Side-chain substitutions in an antibody Fv directed against an archaeal thioredoxin

The starting design is an antibody Fv modelled against thioredoxin from Archaea. All structures and effects described here come from a model's assessment of the interface, and none from measurement.

Target sequence: MLHLNSSNFYEVLNKYPLVVVDFWAEWCMPCRALEPILESIFKKYAGKAIFAKLNVDDEPEIASRGGITNIPTIIVYGNGKEVERFVGFSPFTIYGLEEALRRLSRW

Starting design: VH: QVQLVQSGAEVAKPGTSVKLSCKASGYTGKITGVQWVKQRPGQGLEWIGTIRPVLRKIGYAQKFQGKATLTADKSSKTVYMHLSSLASEDSAVYYCARRGGRGEKRILYWGQGTSVTVSS VL: DIVMTQSHLSMSTSLGDPVSITCKASQDIGIILAWYQQKPGQSPRRLIYSSSKRIIGVPDRFTGSGAGTDFTFTISSVQAEDLAVYYCQQGGNLVQTFGGGTKLEIK

Backbone model:
Amino acid sequence: MLHLNSSNFYEVLNKYPLVVVDFWAEWCMPCRALEPILESIFKKYAGKAIFAKLNVDDEPEIASRGGITNIPTIIVYGNGKEVERFVGFSPFTIYGLEEALRRLSRW
Amino acid sequence: QVQLVQSGAEVAKPGTSVKLSCKASGYTGKITGVQWVKQRPGQGLEWIGTIRPVLRKIGYAQKFQGKATLTADKSSKTVYMHLSSLASEDSAVYYCARRGGRGEKRILYWGQGTSVTVSS
Amino acid sequence: DIVMTQSHLSMSTSLGDPVSITCKASQDIGIILAWYQQKPGQSPRRLIYSSSKRIIGVPDRFTGSGAGTDFTFTISSVQAEDLAVYYCQQGGNLVQTFGGGTKLEIK
Repeated sequence: MLHLNSSNFYEVLNKYPLVVVDFWAEWCMPCRALEPILESIFKKYAGKAIFAKLNVDDEPEIASRGGITNIPTIIVYGNGKEVERFVGFSPFTIYGLEEALRRLSRW
Repeated sequence: QVQLVQSGAEVAKPGTSVKLSCKASGYTGKITGVQWVKQRPGQGLEWIGTIRPVLRKIGYAQKFQGKATLTADKSSKTVYMHLSSLASEDSAVYYCARRGGRGEKRILYWGQGTSVTVSS
Repeated sequence: DIVMTQSHLSMSTSLGDPVSITCKASQDIGIILAWYQQKPGQSPRRLIYSSSKRIIGVPDRFTGSGAGTDFTFTISSVQAEDLAVYYCQQGGNLVQTFGGGTKLEIK
């Protein structure tokens, strides 16, 4: 998965029509548990969606602007704009993300 | 680089309180996380708590719940620790520490420490 | 709170010899573990994060390993300047507990 920072965050969101961003931190155990599940979903959507990560401790300004207060948070961006947001590690996050990707990747 | 400057030494009577400060200088970004650590003379490090203003989260060690209160002033880039109901066991050096940014490879910056002495 | 146990309060070694310091967590913390050095009269210094990742500028002789509950910090060839107390710290979730410390003495 792609690593985002202040130098590439907006570039990536503007370049690709469908981007999934995982907001995480190294101290977040649920974030660590979510990562292999996201890798599995990413493989299903290779060529259709960009999967990326943003470390909220490395990029506090981006995290603050996005209103990130709980991690993990997954935001789906369509054409550079937030279209879905999933908070926390749960089956609803996983199912919601897969459902959003099925709907949004038809194009 | 980031330099953490802590407030000066405190001498206090039992039963009173003190408020310690920790200010980052040379830093223009948001406060990501600041931890506070206690060390009594000749003893080990004790984690007190960590404040993360961006995530609006504060964690305390169970031992320090009700003893320590962490706050932050985002405009001055200053974090405070309030210690209540001081007793002799609260006499220690108190450090603050903050993680560096992305390019700093997870370096942890430490303040110089603030000595608190509780005596009658 | 997670208890971090360093089984040796002190260790004595000779210059040039290897030394290993252990740290045990009361529950699974993955790799969210850091190692610190505190020299006499100084603030602590982080050497290792995420169990095995060396902070930039830390000499190659300092290494860390382990996952789950059992962690090891090794100095491959002890130098005179390594006289210090060494601490582990777990950093999972919102709680960041230290071990009791291990004092390294050099003959």

HC and LC denote the binder's heavy and light chains, each numbered sequentially. CDR-H3 faces an acidic patch, where HC Arg99 and Arg106 form salt bridges with target Glu26 and Asp58, and HC Arg102 with target Glu59. Target Trp27 is contacted by HC Arg52 and Leu55 of CDR-H2 and by LC Ile32 and Asn93, while CDR-H1 lies against target Asp57, Pro60, Glu61 and Ser64. Each step is compared with the parent, the best design up to that point.

Step 1. HC p.Lys57His + HC p.Arg99Lys is predicted to weaken binding greatly. In the parent, HC Lys57 hydrogen-bonds to target Asn70, and HC Arg99 bridges target Glu26 and Asp58. The variant cannot be placed reliably. Lysine keeps the charge but may not span two carboxylates as arginine does, although the histidine could also be responsible.

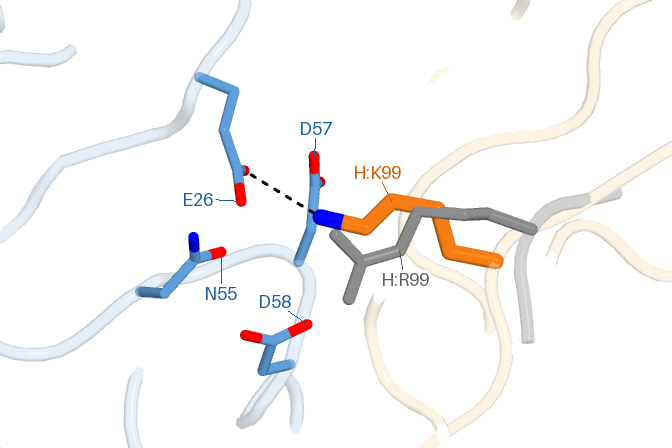
HC p.Arg99Lys beside target Glu26, Asn55, Asp57 and Asp58, with the old side chain gray, the new one orange and target residues blue. Dashes in these pictures mark polar contacts in a single prediction; the text goes by what most predictions agree on, which may be fewer bonds.

Step 2. HC p.Gly29Ser + HC p.Arg56Ile comes out behind in the prediction. HC Ser29 only grazes target Glu61, as glycine did, and HC Ile56 gives up a marginal contact with target Thr69. Elsewhere, LC contacts increase, but the hydrogen bond to target Asn70 and the salt bridge to target Glu59 disappear. Those losses may explain the result, though neither substitution can be singled out.

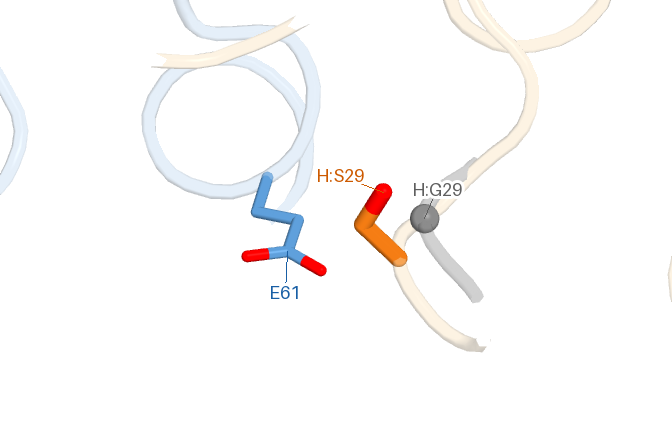
HC p.Gly29Ser near target Glu61.

Step 3. HC p.Arg102Ser + LC p.Gly92Asn leaves predicted binding essentially unchanged. HC Ser102 replaces the salt bridge to target Glu59 with a hydrogen bond, while LC Asn92, in CDR-L3, gains a hydrogen bond to target Arg32. Gains and losses may cancel, and the parent is retained.

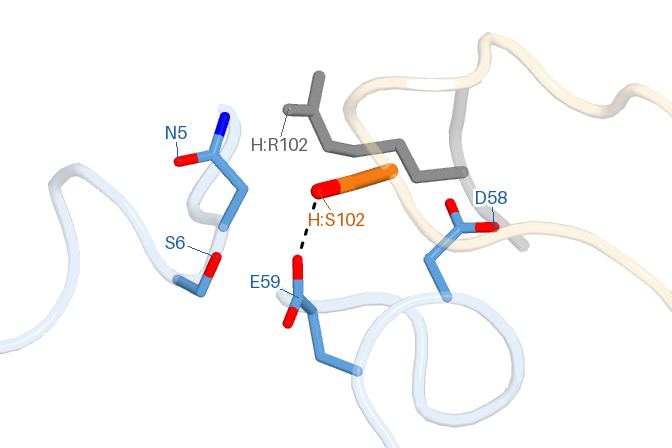
HC p.Arg102Ser with target Asn5, Ser6, Asp58 and Glu59.

Step 4. With HC p.Arg99His + LC p.Asn93Phe, the Fv is much less likely to bind, by the model. No dependable arrangement of the complex emerges. Histidine is shorter than arginine and mostly neutral, so it probably cannot sustain the salt bridges to target Glu26 and Asp58. The phenylalanine might also disturb the backbone hydrogen bond between LC Asn93 and target Trp27.

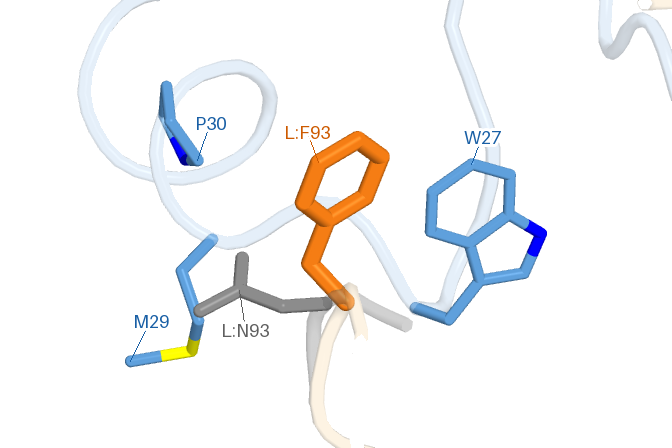
LC p.Asn93Phe overlaid on the parent's pose, near target Trp27, Met29 and Pro30.

Step 5. HC p.Arg106Tyr falls far behind in the prediction. The parent's arginine pairs with target Glu26 and Asp58, and with tyrosine the model finds no convincing placement. As this substitution stands alone, it suggests that the acidic patch needs a positive charge here, which bulk and a hydroxyl cannot replace.

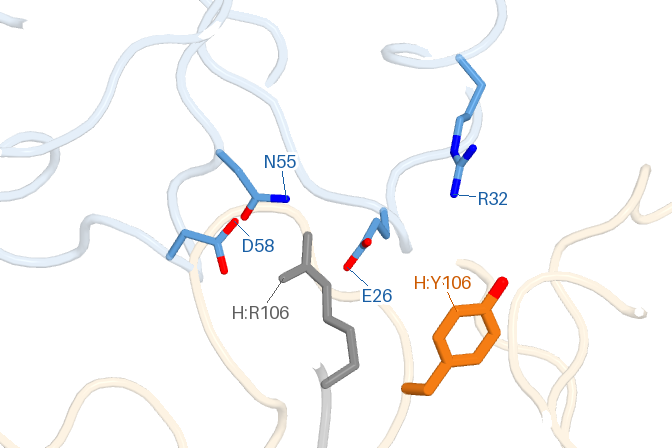
HC p.Arg106Tyr overlaid on the parent's pose, with target Glu26, Arg32, Asn55 and Asp58.

Step 6. HC p.Arg52Ser is predicted to weaken binding sharply. The arginine lies against target Trp27, and without it the binding geometry becomes uncertain. A long cationic side chain can cover an indole ring, whereas serine is presumably too short to reach it.

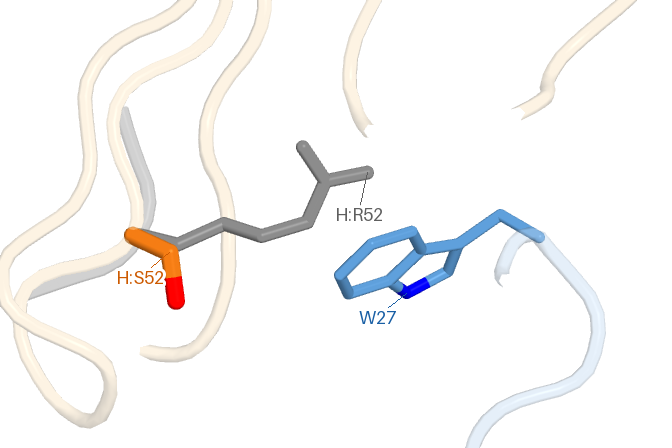
HC p.Arg52Ser next to target Trp27.

Step 7. HC p.Gly29Arg + LC p.Tyr49Phe makes binding less likely, by the model. HC Arg29 gains a salt bridge to target Glu59 and a hydrogen bond to the backbone of target Asp58, but neighbouring HC Lys30 stops packing against target Glu61 and Ser64. In the framework, LC Phe49 loses tyrosine's faint contact with target Glu26. Either loss could outweigh the new bonds.

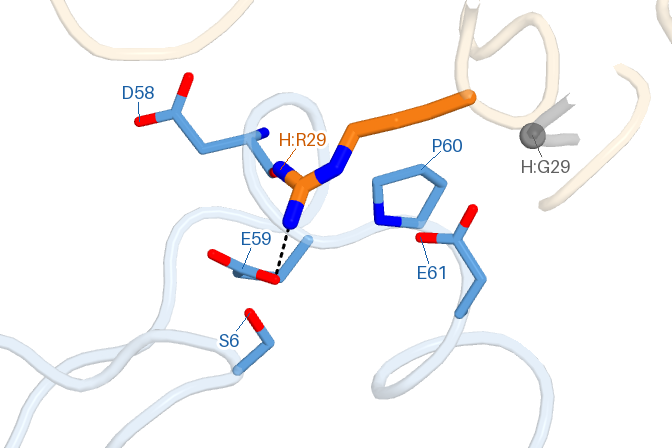
HC p.Gly29Arg with target Ser6, Asp58, Glu59, Pro60 and Glu61.

Step 8. For LC p.Tyr49Ala, the prediction is a large weakening of binding. The model no longer settles on a position for the Fv. The tyrosine merely brushes target Glu26, so its target contacts do not explain this. Its ring may instead support the neighbouring binder loops.

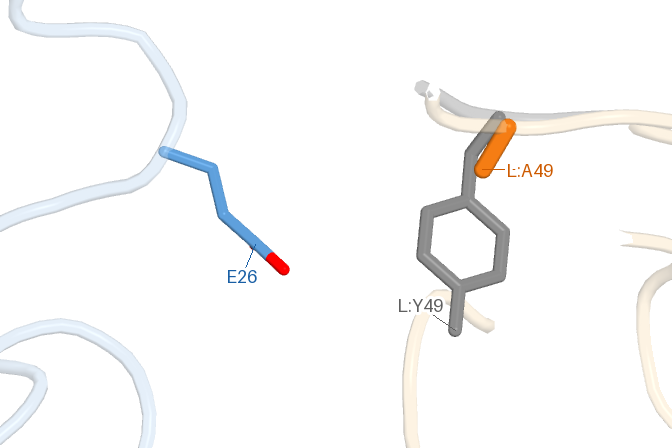
LC p.Tyr49Ala overlaid on the parent's pose, near target Glu26.

Step 9. HC p.Val54Thr comes out behind the parent in the prediction. Valine in CDR-H2 rests against Ser64 in a target helix, whereas threonine only skims target Ile68. The two are similar in shape, so exchanging a methyl for a hydroxyl probably costs nonpolar packing without a compensating hydrogen bond.

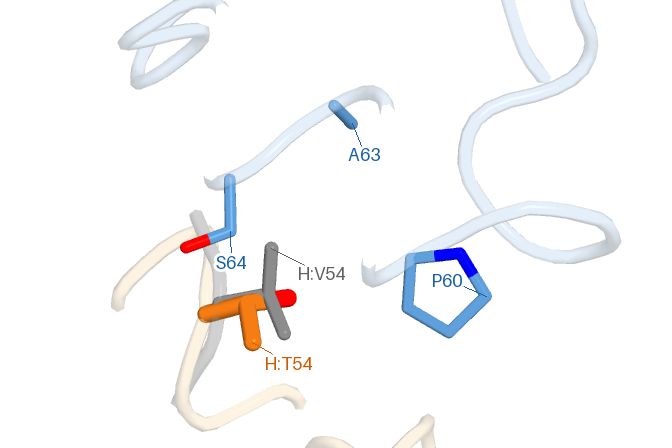
HC p.Val54Thr with target Pro60, Ala63 and Ser64.

Step 10. HC p.Arg102Glu + LC p.Gly92Ser is predicted to strengthen binding. HC Glu102 abandons the salt bridge to target Glu59 and keeps only a light contact with target Asn5. LC Ser92 gains a backbone hydrogen bond to target Arg32. Elsewhere, HC Arg52 pairs with target Asp57, and HC Lys57 moves from target Asn70 to Trp27. The benefit cannot be apportioned from this comparison, and both substitutions enter the new parent.

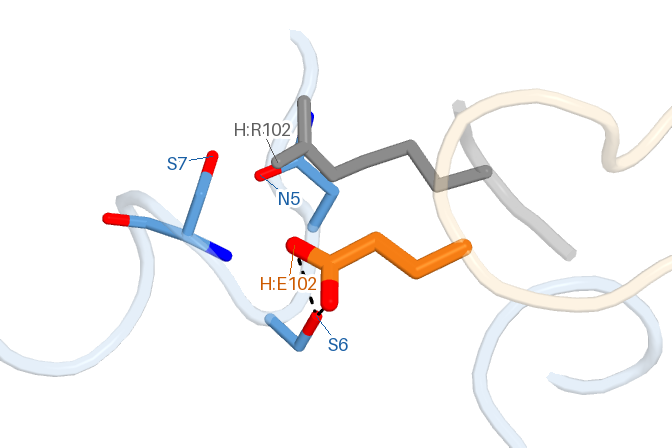
HC p.Arg102Glu near target Asn5, Ser6 and Ser7, with the previous binder overlaid on the new pose.

Step 11. HC p.Arg106Phe + LC p.Asn93Phe leaves the Fv far less likely to bind, by the model. No trustworthy complex is obtained. Phenylalanine cannot reproduce the salt bridges from HC Arg106 to target Glu26 and Asp58, which could suffice to explain the result, given step 5. The effect of replacing LC Asn93, now only just in contact with target Trp27, remains unresolved.

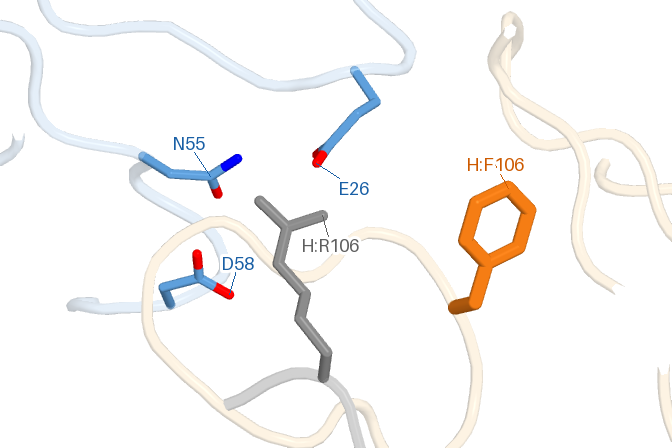
HC p.Arg106Phe overlaid on the parent's pose, with target Glu26, Asn55 and Asp58.

Step 12. HC p.Glu102Ser comes out about level in the prediction. Serine packs against target Asp58 and hydrogen-bonds to Glu59, while HC Leu55 loses contact with target Trp27 and Thr69. The parent keeps its glutamate. This tolerance hints that the gain in step 10 owes more to LC Ser92 than to the negative charge at HC position 102.

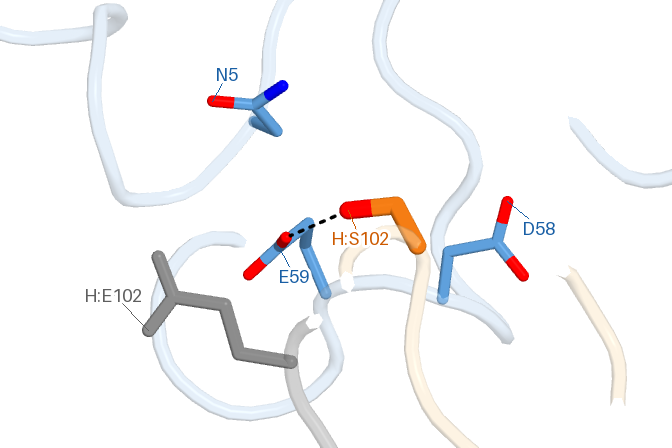
HC p.Glu102Ser with target Asn5, Asp58 and Glu59, the previous binder overlaid on the new pose.

Step 13. HC p.Leu55Phe makes the Fv more likely to bind, by the model. Leucine already contacts target Trp27, Val56, Ile68 and Thr69, and phenylalanine keeps these while reaching Asn70 and Ile71. The larger ring appears to fill this mostly hydrophobic site better, even though HC Arg52 loses its salt bridge to target Asp57. The substitution is carried forward.

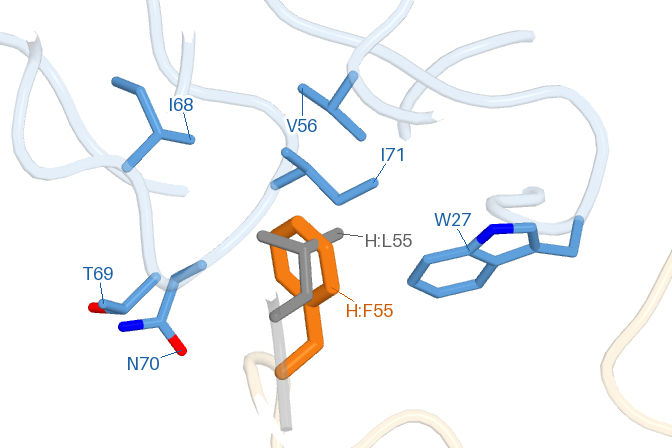
HC p.Leu55Phe among target Trp27, Val56, Ile68, Thr69, Asn70 and Ile71.

Step 14. HC p.Arg52Pro + LC p.Ser92Glu is predicted to weaken binding severely. The variant has no well-defined placement. Proline removes the side chain lying against target Trp27 and may distort CDR-H2, in keeping with step 6. LC Glu92 could in principle pair with target Arg32 or be repelled by target Glu26, but its own effect is not separable.

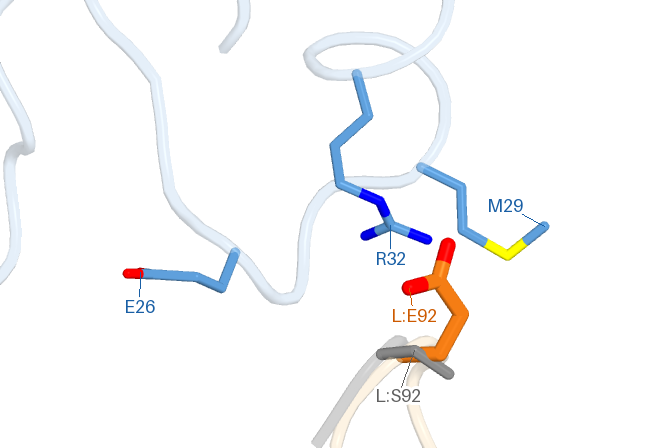
LC p.Ser92Glu overlaid on the parent's pose, near target Glu26, Met29 and Arg32.

Step 15. HC p.Gly101Thr comes out ahead in the prediction. Glycine at this CDR-H3 position hardly reaches target Asp58, whereas threonine packs against target Pro60. A small branched side chain plausibly fills unused space beside the proline ring and may also stiffen the loop. This variant becomes the parent.

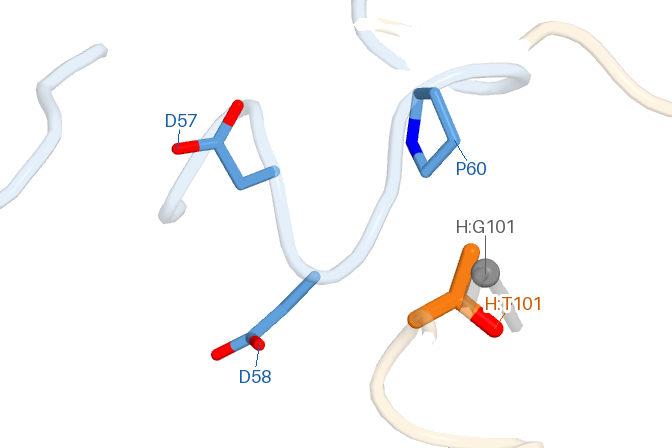
HC p.Gly101Thr with target Asp57, Asp58 and Pro60.

Step 16. After HC p.Thr32Lys, the design is much less likely to bind, by the model. Threonine in CDR-H1 hydrogen-bonds to target Asp57 and touches Pro60, and lysine retains only the latter contact. Despite some gains elsewhere, HC Phe55, Arg99 and Thr101 lose their packing against target Thr69, Asp57 and Pro60, respectively. The long side chain probably crowds the site, even though its charge complements the nearby acids.

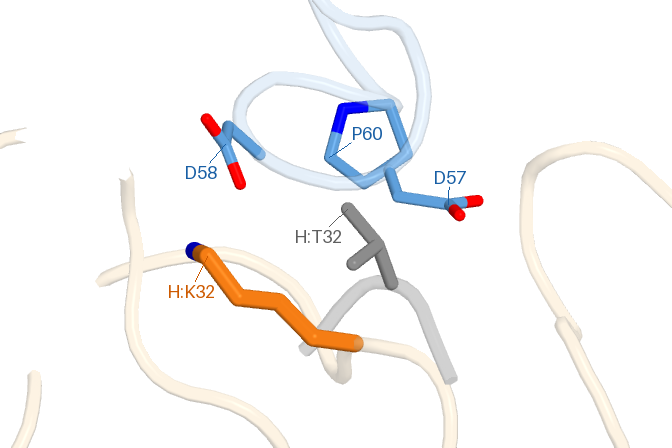
HC p.Thr32Lys with target Asp57, Asp58 and Pro60, the previous binder overlaid on the new pose.

Step 17. LC p.Ser92Ala + LC p.Asn93Val is predicted to weaken binding. LC Ala92 preserves the backbone hydrogen bond to target Arg32, and LC Val93 packs against target Met29 as asparagine does in the parent. The contacts therefore offer no explanation, and the parent stands.

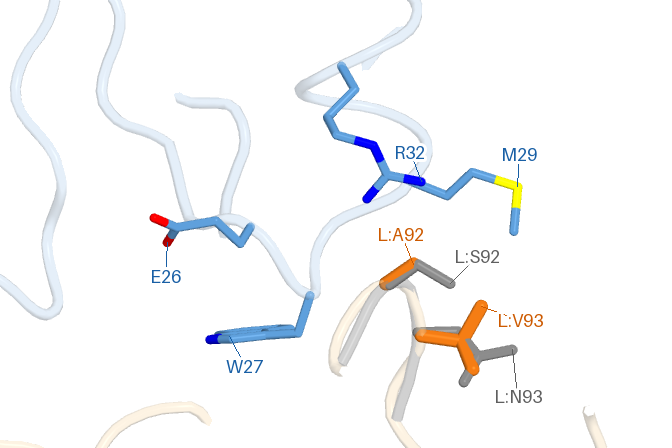
LC p.Ser92Ala + LC p.Asn93Val with target Glu26, Trp27, Met29 and Arg32.

The best design is that of step 15, carrying HC p.Leu55Phe + HC p.Gly101Thr + HC p.Arg102Glu + LC p.Gly92Ser. It comes out far ahead of the starting design in the prediction, and its interface is modelled with confidence.

Final design: VH: QVQLVQSGAEVAKPGTSVKLSCKASGYTGKITGVQWVKQRPGQGLEWIGTIRPVFRKIGYAQKFQGKATLTADKSSKTVYMHLSSLASEDSAVYYCARRGTEGEKRILYWGQGTSVTVSS VL: DIVMTQSHLSMSTSLGDPVSITCKASQDIGIILAWYQQKPGQSPRRLIYSSSKRIIGVPDRFTGSGAGTDFTFTISSVQAEDLAVYYCQQGSNLVQTFGGGTKLEIK

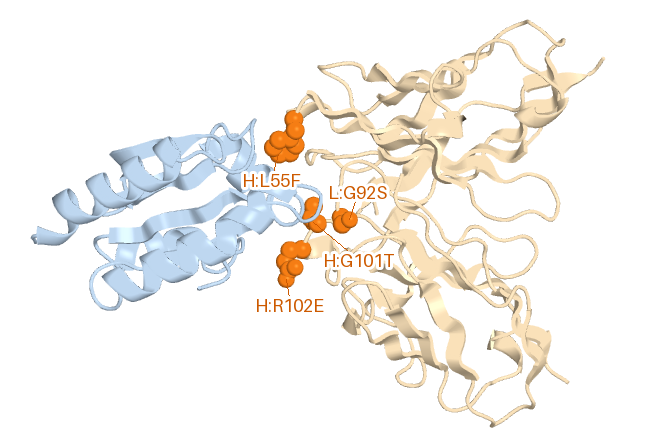
The whole final complex, with the target pale blue, the binder pale orange and side chains that differ from the start as orange spheres.

Against this target, the predictions favor arginines at HC positions 99 and 106, facing target Glu26 and Asp58, although only position 106 is tested alone. They also favor covering target Trp27 with HC Arg52, and filling the adjoining surface of target Val56, Ile68 and Ile71 with an aromatic ring at HC position 55. Around target Asp57 and Pro60, compact threonines suit HC positions 32 and 101, while valine is preferred to threonine at HC position 54. Serine at LC position 92, by target Arg32, and asparagine at LC position 93, by target Met29, belong to the best combination, though their separate contributions are uncertain.

The predictions disfavor an aromatic replacement for HC Arg106, a short side chain at HC position 52, lysine at HC position 32 and removal of the LC Tyr49 ring. Nor do they reward positive charge everywhere on this acidic surface: HC position 102 accepts serine or glutamate, even with the latter close to target Asp58.